# An antibody Fv against the strands and loops of copper resistance protein C

A surface that mixes exposed hydrophobic groups with charges and small polar side chains poses an awkward problem: a binder has to cover the greasy parts while compensating any polar group that it takes out of water. This site on copper resistance protein C, from Pseudomonas syringae pv. tomato, presented that mixture across its strands and adjoining loops.

Target sequence: HPKLVSSTPAEGSEGAAPAKIELHFSENLVTQFSGAKLVMTAMPGMEHSPMAVKAAVSGGGDPKTMVITPASPLTAGTYKVDWRAVSSDTHPITGSVTFKVK

Starting Fv: VH: EVQLVESGGGLVQPGGSLRLSCAASGFTFSNYFMNWVRQAPGKGLEWVGEIKVAVFGYTTHYAESVKGRFTISRDDSKNSLYLQMNSLKTEDTAVYYCARNDIGRLPFFDDDDEPDPWGQGTTVTVSS VL: DIVMTQTPLSLSVTPGQPASISCKSSQSLSYSYGIIYLNWVLQKPGQSPQRLIYEVSNRLSGVPDRFSGSGSGTDFTLKISRVEAEDVGVYYCMQDLDTTTFGQGTKLEIK

A model of the two together, with the target as the first chain:
């Protein structure tokens, strides 16, 4: 079963707006059934319902890596990446990564 | 609109064979694992088996009650699913449905707001 | 195979009253972390089955919010907060972890 090994930005981190988000998994992913969504859950000083953020999802050069590229520079706020990973065992594993942009 | 239409049912004697078809439309058929499910008269639902997609080698999995007698196949170019039934028994009498498997439904990649259709079913009667 | 056990097998409910259906699996319906492969399916009289709920609690499009699913481990519940005439039929819990198995079904009738 695939597990999230690391991410950039890291879980719970706060920093500058990333140009791309990388998720690194323990196993090779089946890209046809793996992917992610990017949502904004808070603006500075105000939480809100998750709001979809337009982003492209692609494989890295490494088959264990998923890359999320926002369509526009991310504004200050709290973001969550909801991801799904499928490996050769065909069963989806899901999770999330949350980070803040100053 | 997502649609599944089963066909090929009929009356057959014990020991006989029959081939069922399921025509799919309104979705990317090649992205979905597919199931056959049956329902004997007056009984509950019973899973028959599944077939995976091309990236997983179209591997199949069967209920113990049909293993070795039934074969599931698919033709992604024709959006079609098939069930070859051999050595039929009277207990195989049922309405046979085709259905999509959830793996292709996940909200990240497909429109998960769509209804989850089952076909109308096709009736197989195994009787002497 | 994973055995799915439903209770009750038959339910007769006055319109407007709640209904509750239990489903117990013989083993866990998830791999480590992630999705719990528990579904609820309704077959109305004379109709093909239709899925109501996937992953324990997620309603499919067009399913009224009076239907709710809950549960964890091996114990799952479907609740209907106020039963309506259109809710009659047979309700199945269904697991699709590796293979697929159905519970025996619960027939819901209006009293």
């Amino acid at each position: 079963h695939p597990k999230l090994v690391s991410s950039t930005p890291a879980e719970g981190s706060e920093g500058a707006a990333p140009a791309k988000i990388e998720l690194h998994f323990s196993e090779n992913l089946v890209t046809q059934f793996s992917g992610a969504k990017l949502v904004m859950t808070a603006m500075p000083g105000m939480e809100h319902s998750p709001m979809a953020v337009k982003a492209a999802v692609s494989g890295g050069g490494d088959p264990k890596t998923m890359v999320i590229t926002p369509a526009s520079p991310l504004t200050a706020g709290t973001y969550k990446v909801d991801w799904r990973a499928v490996s050769s065992d065909t069963h989806p594993i899901t999770g999330s990564v949350t980070f803040k942009v100053k | 609109e997502v649609q599944l239409v089963e066909s090929g049912g009929g009356l057959v004697q014990p020991g006989g064979s029959l081939r069922l078809s399921c025509a799919a439309s309104g979705f990317t058929f090649s992205n979905y694992f597919m199931n056959w499910v049956r329902q004997a008269p007056g009984k509950g639902l019973e899973w028959v088996g599944e077939i995976k997609v091309a990236v997983f080698g179209y591997t199949t999995h069967y209920a113990e009650s049909v293993k070795g007698r039934f074969t599931i196949s698919r033709d992604d170019s024709k959006n079609s699913l098939y069930l070859q039934m051999n050595s039929l028994k009277t207990e195989d009498t049922a309405v046979y449905y085709c259905a999509r498997n959830d793996i292709g439904r996940l909200p990240f990649f497909d429109d998960d707001d769509e209804p989850d259709p089952w076909g109308q079913g096709t009736t197989v009667t195994v009787s002497s | 195979d994973i055995v799915m056990t439903q209770t009750p097998l038959s339910l007769s409910v006055t319109p407007g009253q709640p209904a509750s259906i239990s489903c117990k699996s013989s083993q866990s319906l998830s791999y480590s972390y992630g999705i719990i492969y528990l579904n609820w399916v309704l077959q109305k009289p004379g109709q093909s089955p239709q899925r109501l709920i996937y992953e324990v609690s997620n309603r499919l499009s067009g399913v009224p919010d009076r239907f709710s699913g809950s549960g964890s481990g091996t114990d799952f519940t479907l609740k209907i907060s106020r039963v309506e005439a259109e809710d009659v039929g047979v309700y199945y819990c269904m697991q699709d972890l590796d293979t697929t198995t159905f519970g025996q079904g619960t027939k819901l009738e209006i009293k």

The structures and binding effects described here were all computed rather than measured, and may be mistaken. Binder residues carry H: for the heavy chain or L: for the light chain, while target residues have no prefix. Numbering is sequential along each chain and follows no antibody scheme.

## Aromatic positions in the loops

H:F33N, in CDR-H1, scored as poorly as the starting design. It exchanged a phenyl ring for a small polar amide, but neither Fv could be placed reliably on the target, so there were no contacts to compare. The start remained the running best.

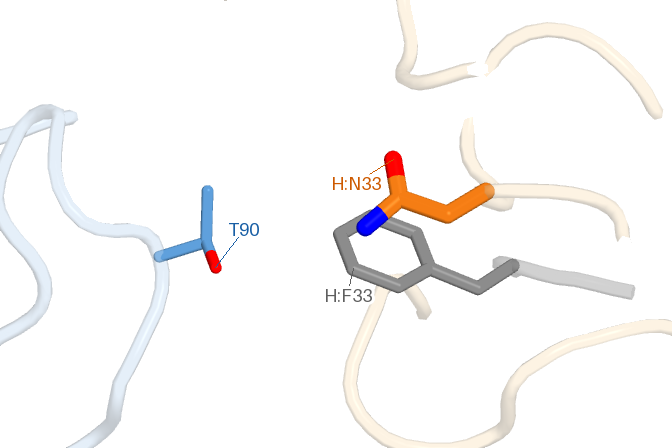
H:F33N is shown near target T90, with the old side chain in gray, the new one in orange and the target in blue. Throughout, dashed lines are the polar contacts of just the one model drawn; the text follows the consensus of the predictions, so the two can differ.

The CDR-H3 substitution H:F108Q also left the prediction unchanged. Glutamine offered hydrogen bonding in place of an aromatic face, yet the binding mode stayed uncertain and the phenylalanine was retained.

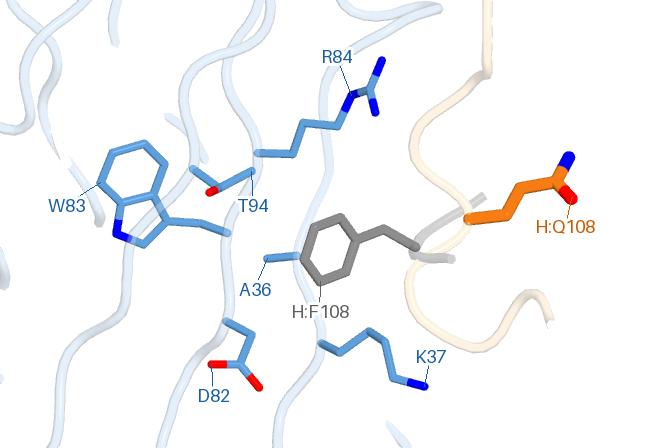
H:F108Q is shown with target A36, K37, D82, W83, R84 and T94.

Next door, H:F109N was neither superior nor inferior to the start by the score. Trading this ring for an amide again gave no trustworthy complex, and the substitution was dropped.

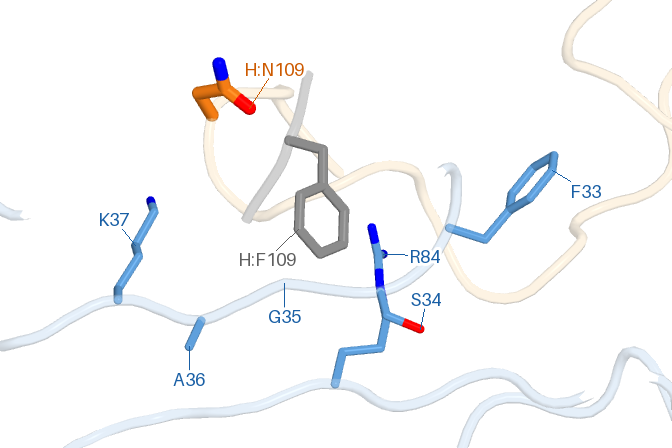
H:F109N is shown with target F33, S34, G35, A36, K37 and R84.

In CDR-L1, L:Y31R scored level with the start and was not kept. A flexible cation in place of the phenol left the Fv without a defined position. Ties between such poor designs said little about what these aromatics might contribute once an interface had formed.

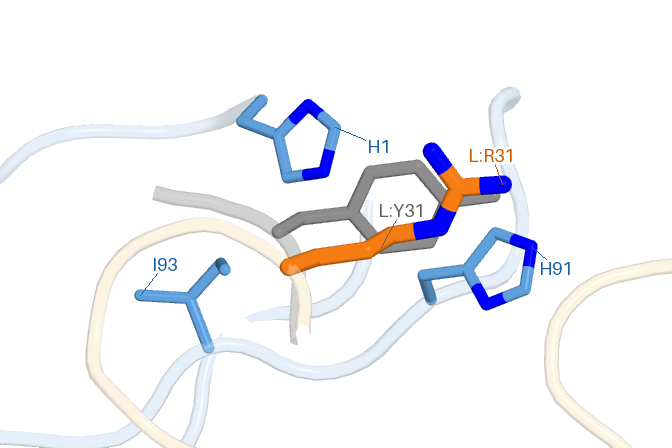
L:Y31R is shown with target H1, H91 and I93.

## CDR-H3 and CDR-L3

With H:G104L, in CDR-H3, predicted binding was far stronger. The glycine design had no dependable placement, whereas the leucine variant settled onto the target with its new side chain against target F33 and P92.

A branched aliphatic group suits the nonpolar rings of phenylalanine and proline, and glycine has no side chain with which to cover them. Leucine probably supplied a hydrophobic anchor, and it may also have restricted the loop's flexibility. This variant became the running best.

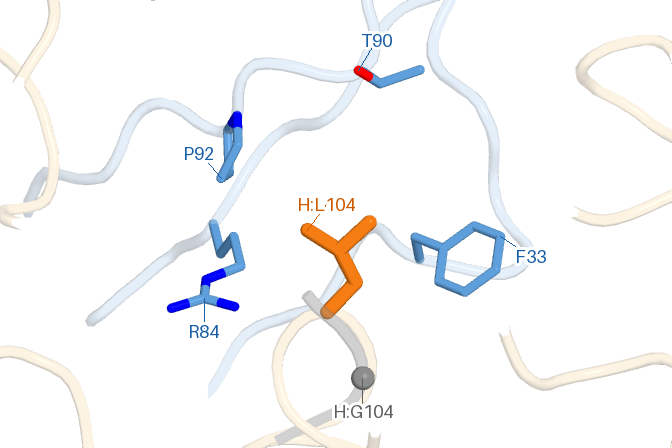
H:G104L is shown with target F33, R84, T90 and P92.

Two residues along, H:L106R was expected to enhance affinity. The backbone of H:L106 had hydrogen-bonded to target R84, while the new arginine only grazed that residue. Elsewhere, the backbone of H:F108 gained a hydrogen bond to target K37. Packing was lost between H:F33 and target F33, and between H:F109 and target Q32 and S34.

The arginine's own contacts did not explain the gain. The loop may have shifted favorably, or a charged group may have suited a position at the margin of the interface better than leucine did. H:R106 was carried forward with H:L104.

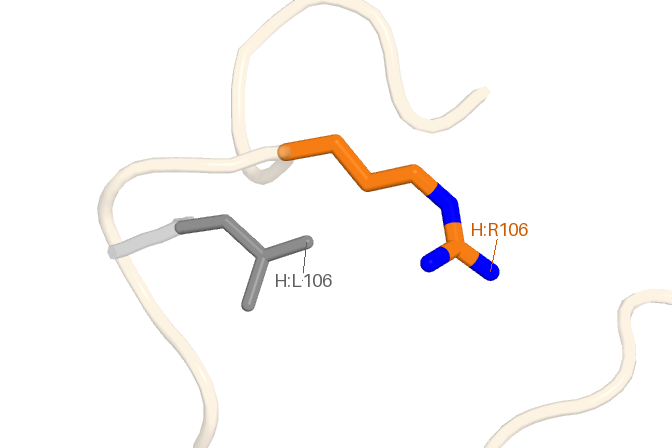
H:L106R is shown with no target residue close enough to be drawn.

The predicted effect of L:D98T, in CDR-L3, was negative. The aspartate had formed a hydrogen bond with target H91, and threonine held no lasting contact in its place. The backbone bond from H:S30 to target Q32 also disappeared.

New packing of H:F33 on target T90, and of L:Y33 on target K3 and I93, did not make up the difference. A carboxylate is a good partner for a histidine NH, and the neutral, branched threonine probably lacked the reach or charge to replace it. The aspartate stayed.

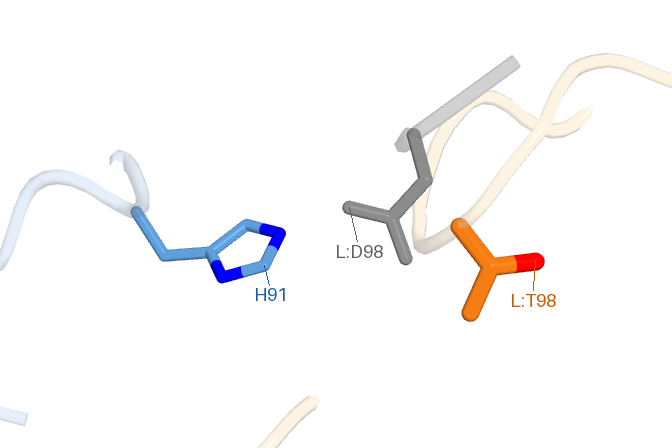
L:D98T is shown with target H91.

H:L104G, which restored the original CDR-H3 glycine, scored below the running best. In this background the leucine had lain against target F33, V86 and P92, with its backbone hydrogen-bonded to target R84. Glycine merely brushed R84 and P92.

The surroundings rearranged too. H:F33 gained packing on target F33 and T90, and H:R105 traded its packing on target F33 for a hydrogen bond to H91. The backbone bonds from H:S30 to target Q32 and from H:F108 to target K37 were lost. This reversal supported the reading of leucine as an anchor, and H:L104 was retained.

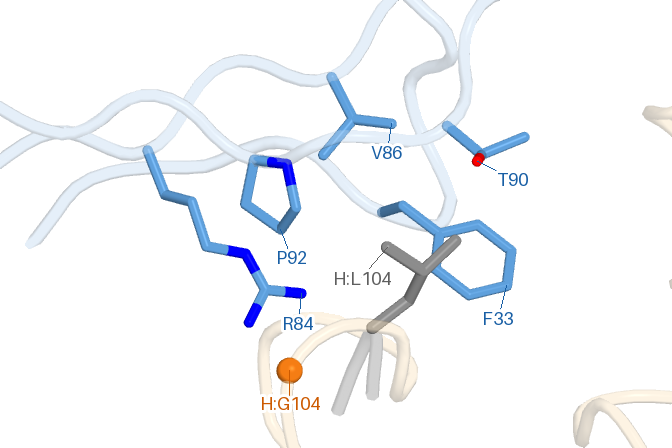
H:L104G is shown with target F33, R84, V86, T90 and P92.

## The light-chain loops and the acidic stretch of CDR-H3

L:V56A, in CDR-L2, was superior by the score. Neither valine nor alanine kept steady contact with the target, so the effect was presumably indirect. H:F109 regained its packing on target S34, and the backbone of L:Y33 began hydrogen bonding to target T94, including a main-chain to main-chain pairing.

Target T94 lay in a strand, where exposed backbone groups can pair with a suitably placed loop. The smaller side chain may have let CDR-L1 settle there, although the contacts did not show how. L:A56 joined the running best.

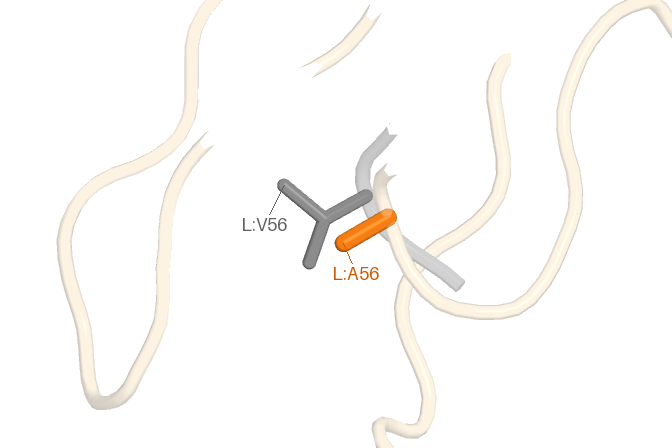
L:V56A is shown without target residues, as none lay near enough to be drawn.

Predicted binding was about the same with L:Y31S in CDR-L1. The tyrosine had rested against target H1, H91 and I93, and serine kept none of these contacts. L:Y33 gained packing and a hydrogen bond with target H1 but lost its main-chain pairing with T94. Meanwhile, H:F109 picked up target G35 and H:F108 left target W83.

Compensation by the neighboring tyrosine may explain why a ring that looked well engaged could be removed at little cost. With no clear gain, the running best kept L:Y31.

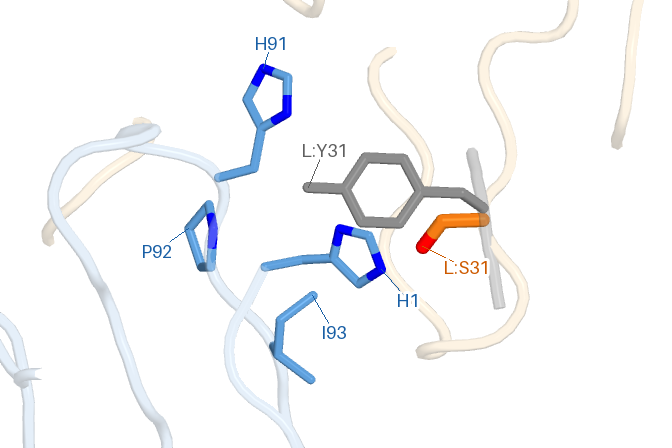
L:Y31S is shown with target H1, H91, P92 and I93.

H:D110W, in the acidic stretch of CDR-H3, was expected to reduce affinity. It removed a salt bridge with target K37, and the tryptophan found no stable partner. H:F109 gained contact with target G35, but H:F108 came away from target D82, and both H:S30 and H:R105 lost their hydrogen bonds to target Q32.

Beside a lysine, a complementary charge appeared to be worth more than a large hydrophobic surface. The substitution was discarded.

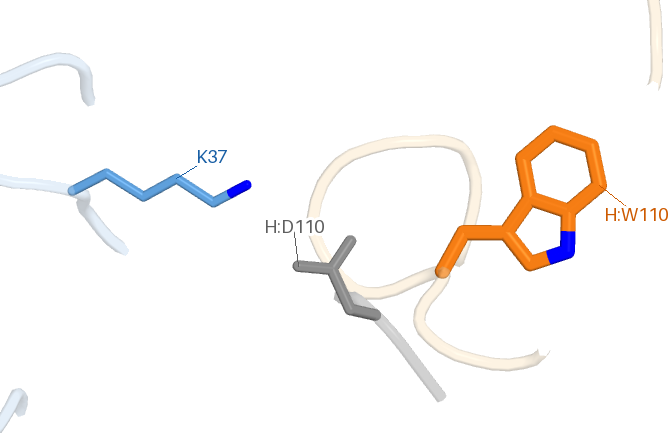
H:D110W is shown with target K37.

## Along CDR-L1

L:Y31K scored slightly below the running best. Like serine, lysine gave up the ring's packing on target H1, H91 and I93 without making a steady contact of its own. L:Y33 gained packing on target I93 but lost a backbone hydrogen bond to T94, while the H:P107 backbone bonded to target K37.

Since serine had been tolerated, loss of the ring alone was an unlikely cause. A long cation may have been a little less comfortable beside the target's histidines, though so small a difference supported no firm conclusion. Tyrosine was kept.

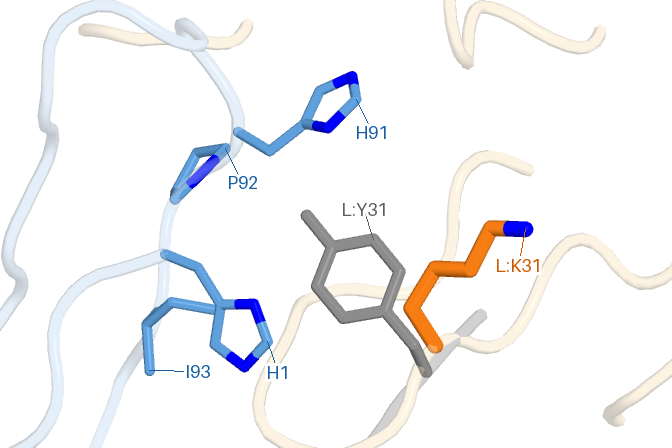
L:Y31K is shown with target H1, H91, P92 and I93.

At the adjacent position, L:S32F gave weaker predicted binding. Both serine and phenylalanine only skimmed target I93, so the larger ring added no real packing. L:Y31 gained a hydrogen bond to target H1, and L:L97 gained packing and a backbone hydrogen bond with target H91.

On the heavy-chain side, however, H:S30 and H:R105 lost their bonds to target Q32, and H:F108 lost contact with target D82. The added bulk may have tilted the Fv toward its light chain at the heavy chain's expense. Serine remained in place.

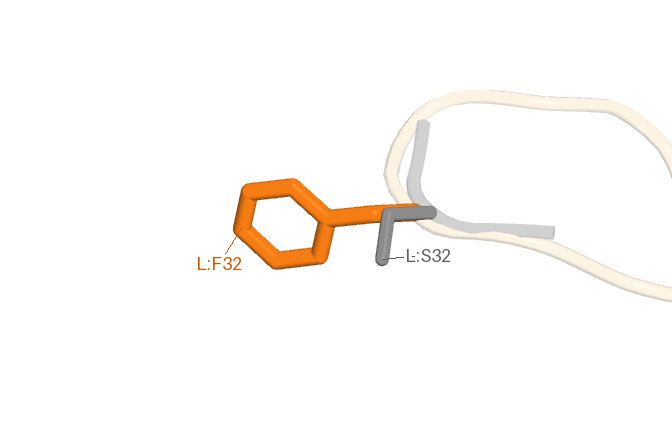
L:S32F is shown with no target residue within drawing distance.

For L:Y33H, the predicted effect was roughly neutral. Histidine preserved the main-chain pairing with target T94, though not the tyrosine's additional backbone bond to that residue. H:F108 lost packing on target K37 and D82, and H:F109 lost it on target S34.

An interaction made through the backbone can survive a change of side chain, which plausibly accounted for the tolerance here. The variant was not adopted.

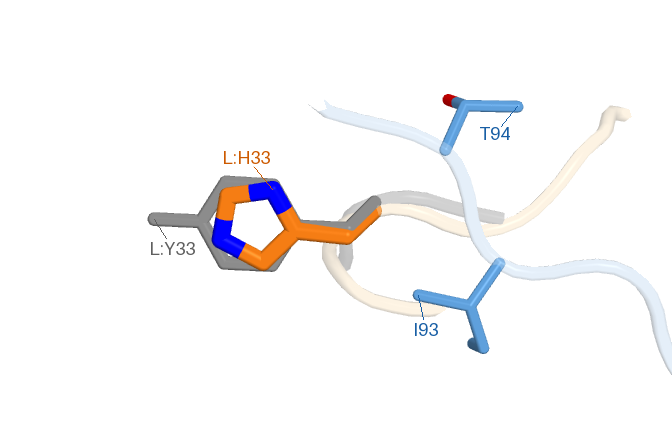
L:Y33H is shown with target I93 and T94.

## The interface as a whole

The best design overall combined H:G104L, H:L106R and L:V56A. It scored far above the start, although its interface was predicted with only moderate confidence.

Final Fv: VH: EVQLVESGGGLVQPGGSLRLSCAASGFTFSNYFMNWVRQAPGKGLEWVGEIKVAVFGYTTHYAESVKGRFTISRDDSKNSLYLQMNSLKTEDTAVYYCARNDILRRPFFDDDDEPDPWGQGTTVTVSS VL: DIVMTQTPLSLSVTPGQPASISCKSSQSLSYSYGIIYLNWVLQKPGQSPQRLIYEASNRLSGVPDRFSGSGSGTDFTLKISRVEAEDVGVYYCMQDLDTTTFGQGTKLEIK

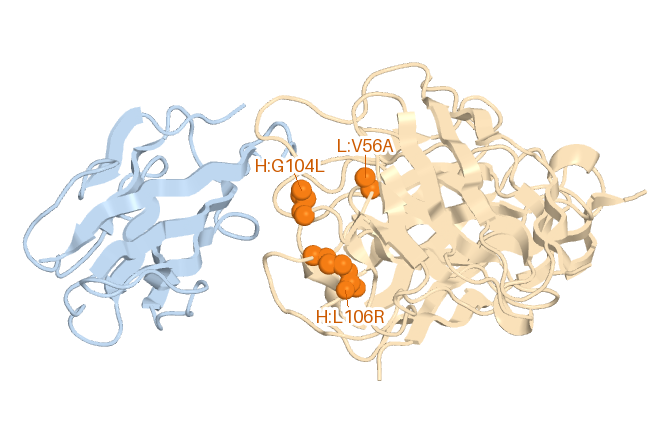
The whole final complex is shown with the target in pale blue, the binder in pale orange and the side chains that differ from the start as orange spheres.

Above all, the predictions favored a hydrophobic side chain such as leucine at H:104, covering target F33, V86 and P92. Around it in the model, H:F56 lay against target V30, F33, S88 and T90, H:F109 met F33 and S34, and H:F108 spread across the strands at G35 to K37 and D82 to R84. The case for these aromatics rested on their contacts alone, since none was varied after the interface had formed.

Among polar positions, the predictions favored carboxylates at H:110, facing target K37, and at L:98, facing target H91. They also favored a CDR-L1 backbone able to bond with target T94, with either tyrosine or histidine at L:33. The H:S30 backbone bond to target Q32 looked worth preserving, as it vanished in every plainly inferior variant, though always alongside other changes. Arginine at H:106 and a small alanine at L:56 were preferred despite little or no direct contact.

The choices to avoid, by these predictions, were glycine at H:104, threonine or tryptophan in place of the paired aspartates at L:98 and H:110 respectively, a bulky ring at L:32 and, more mildly, lysine at L:31.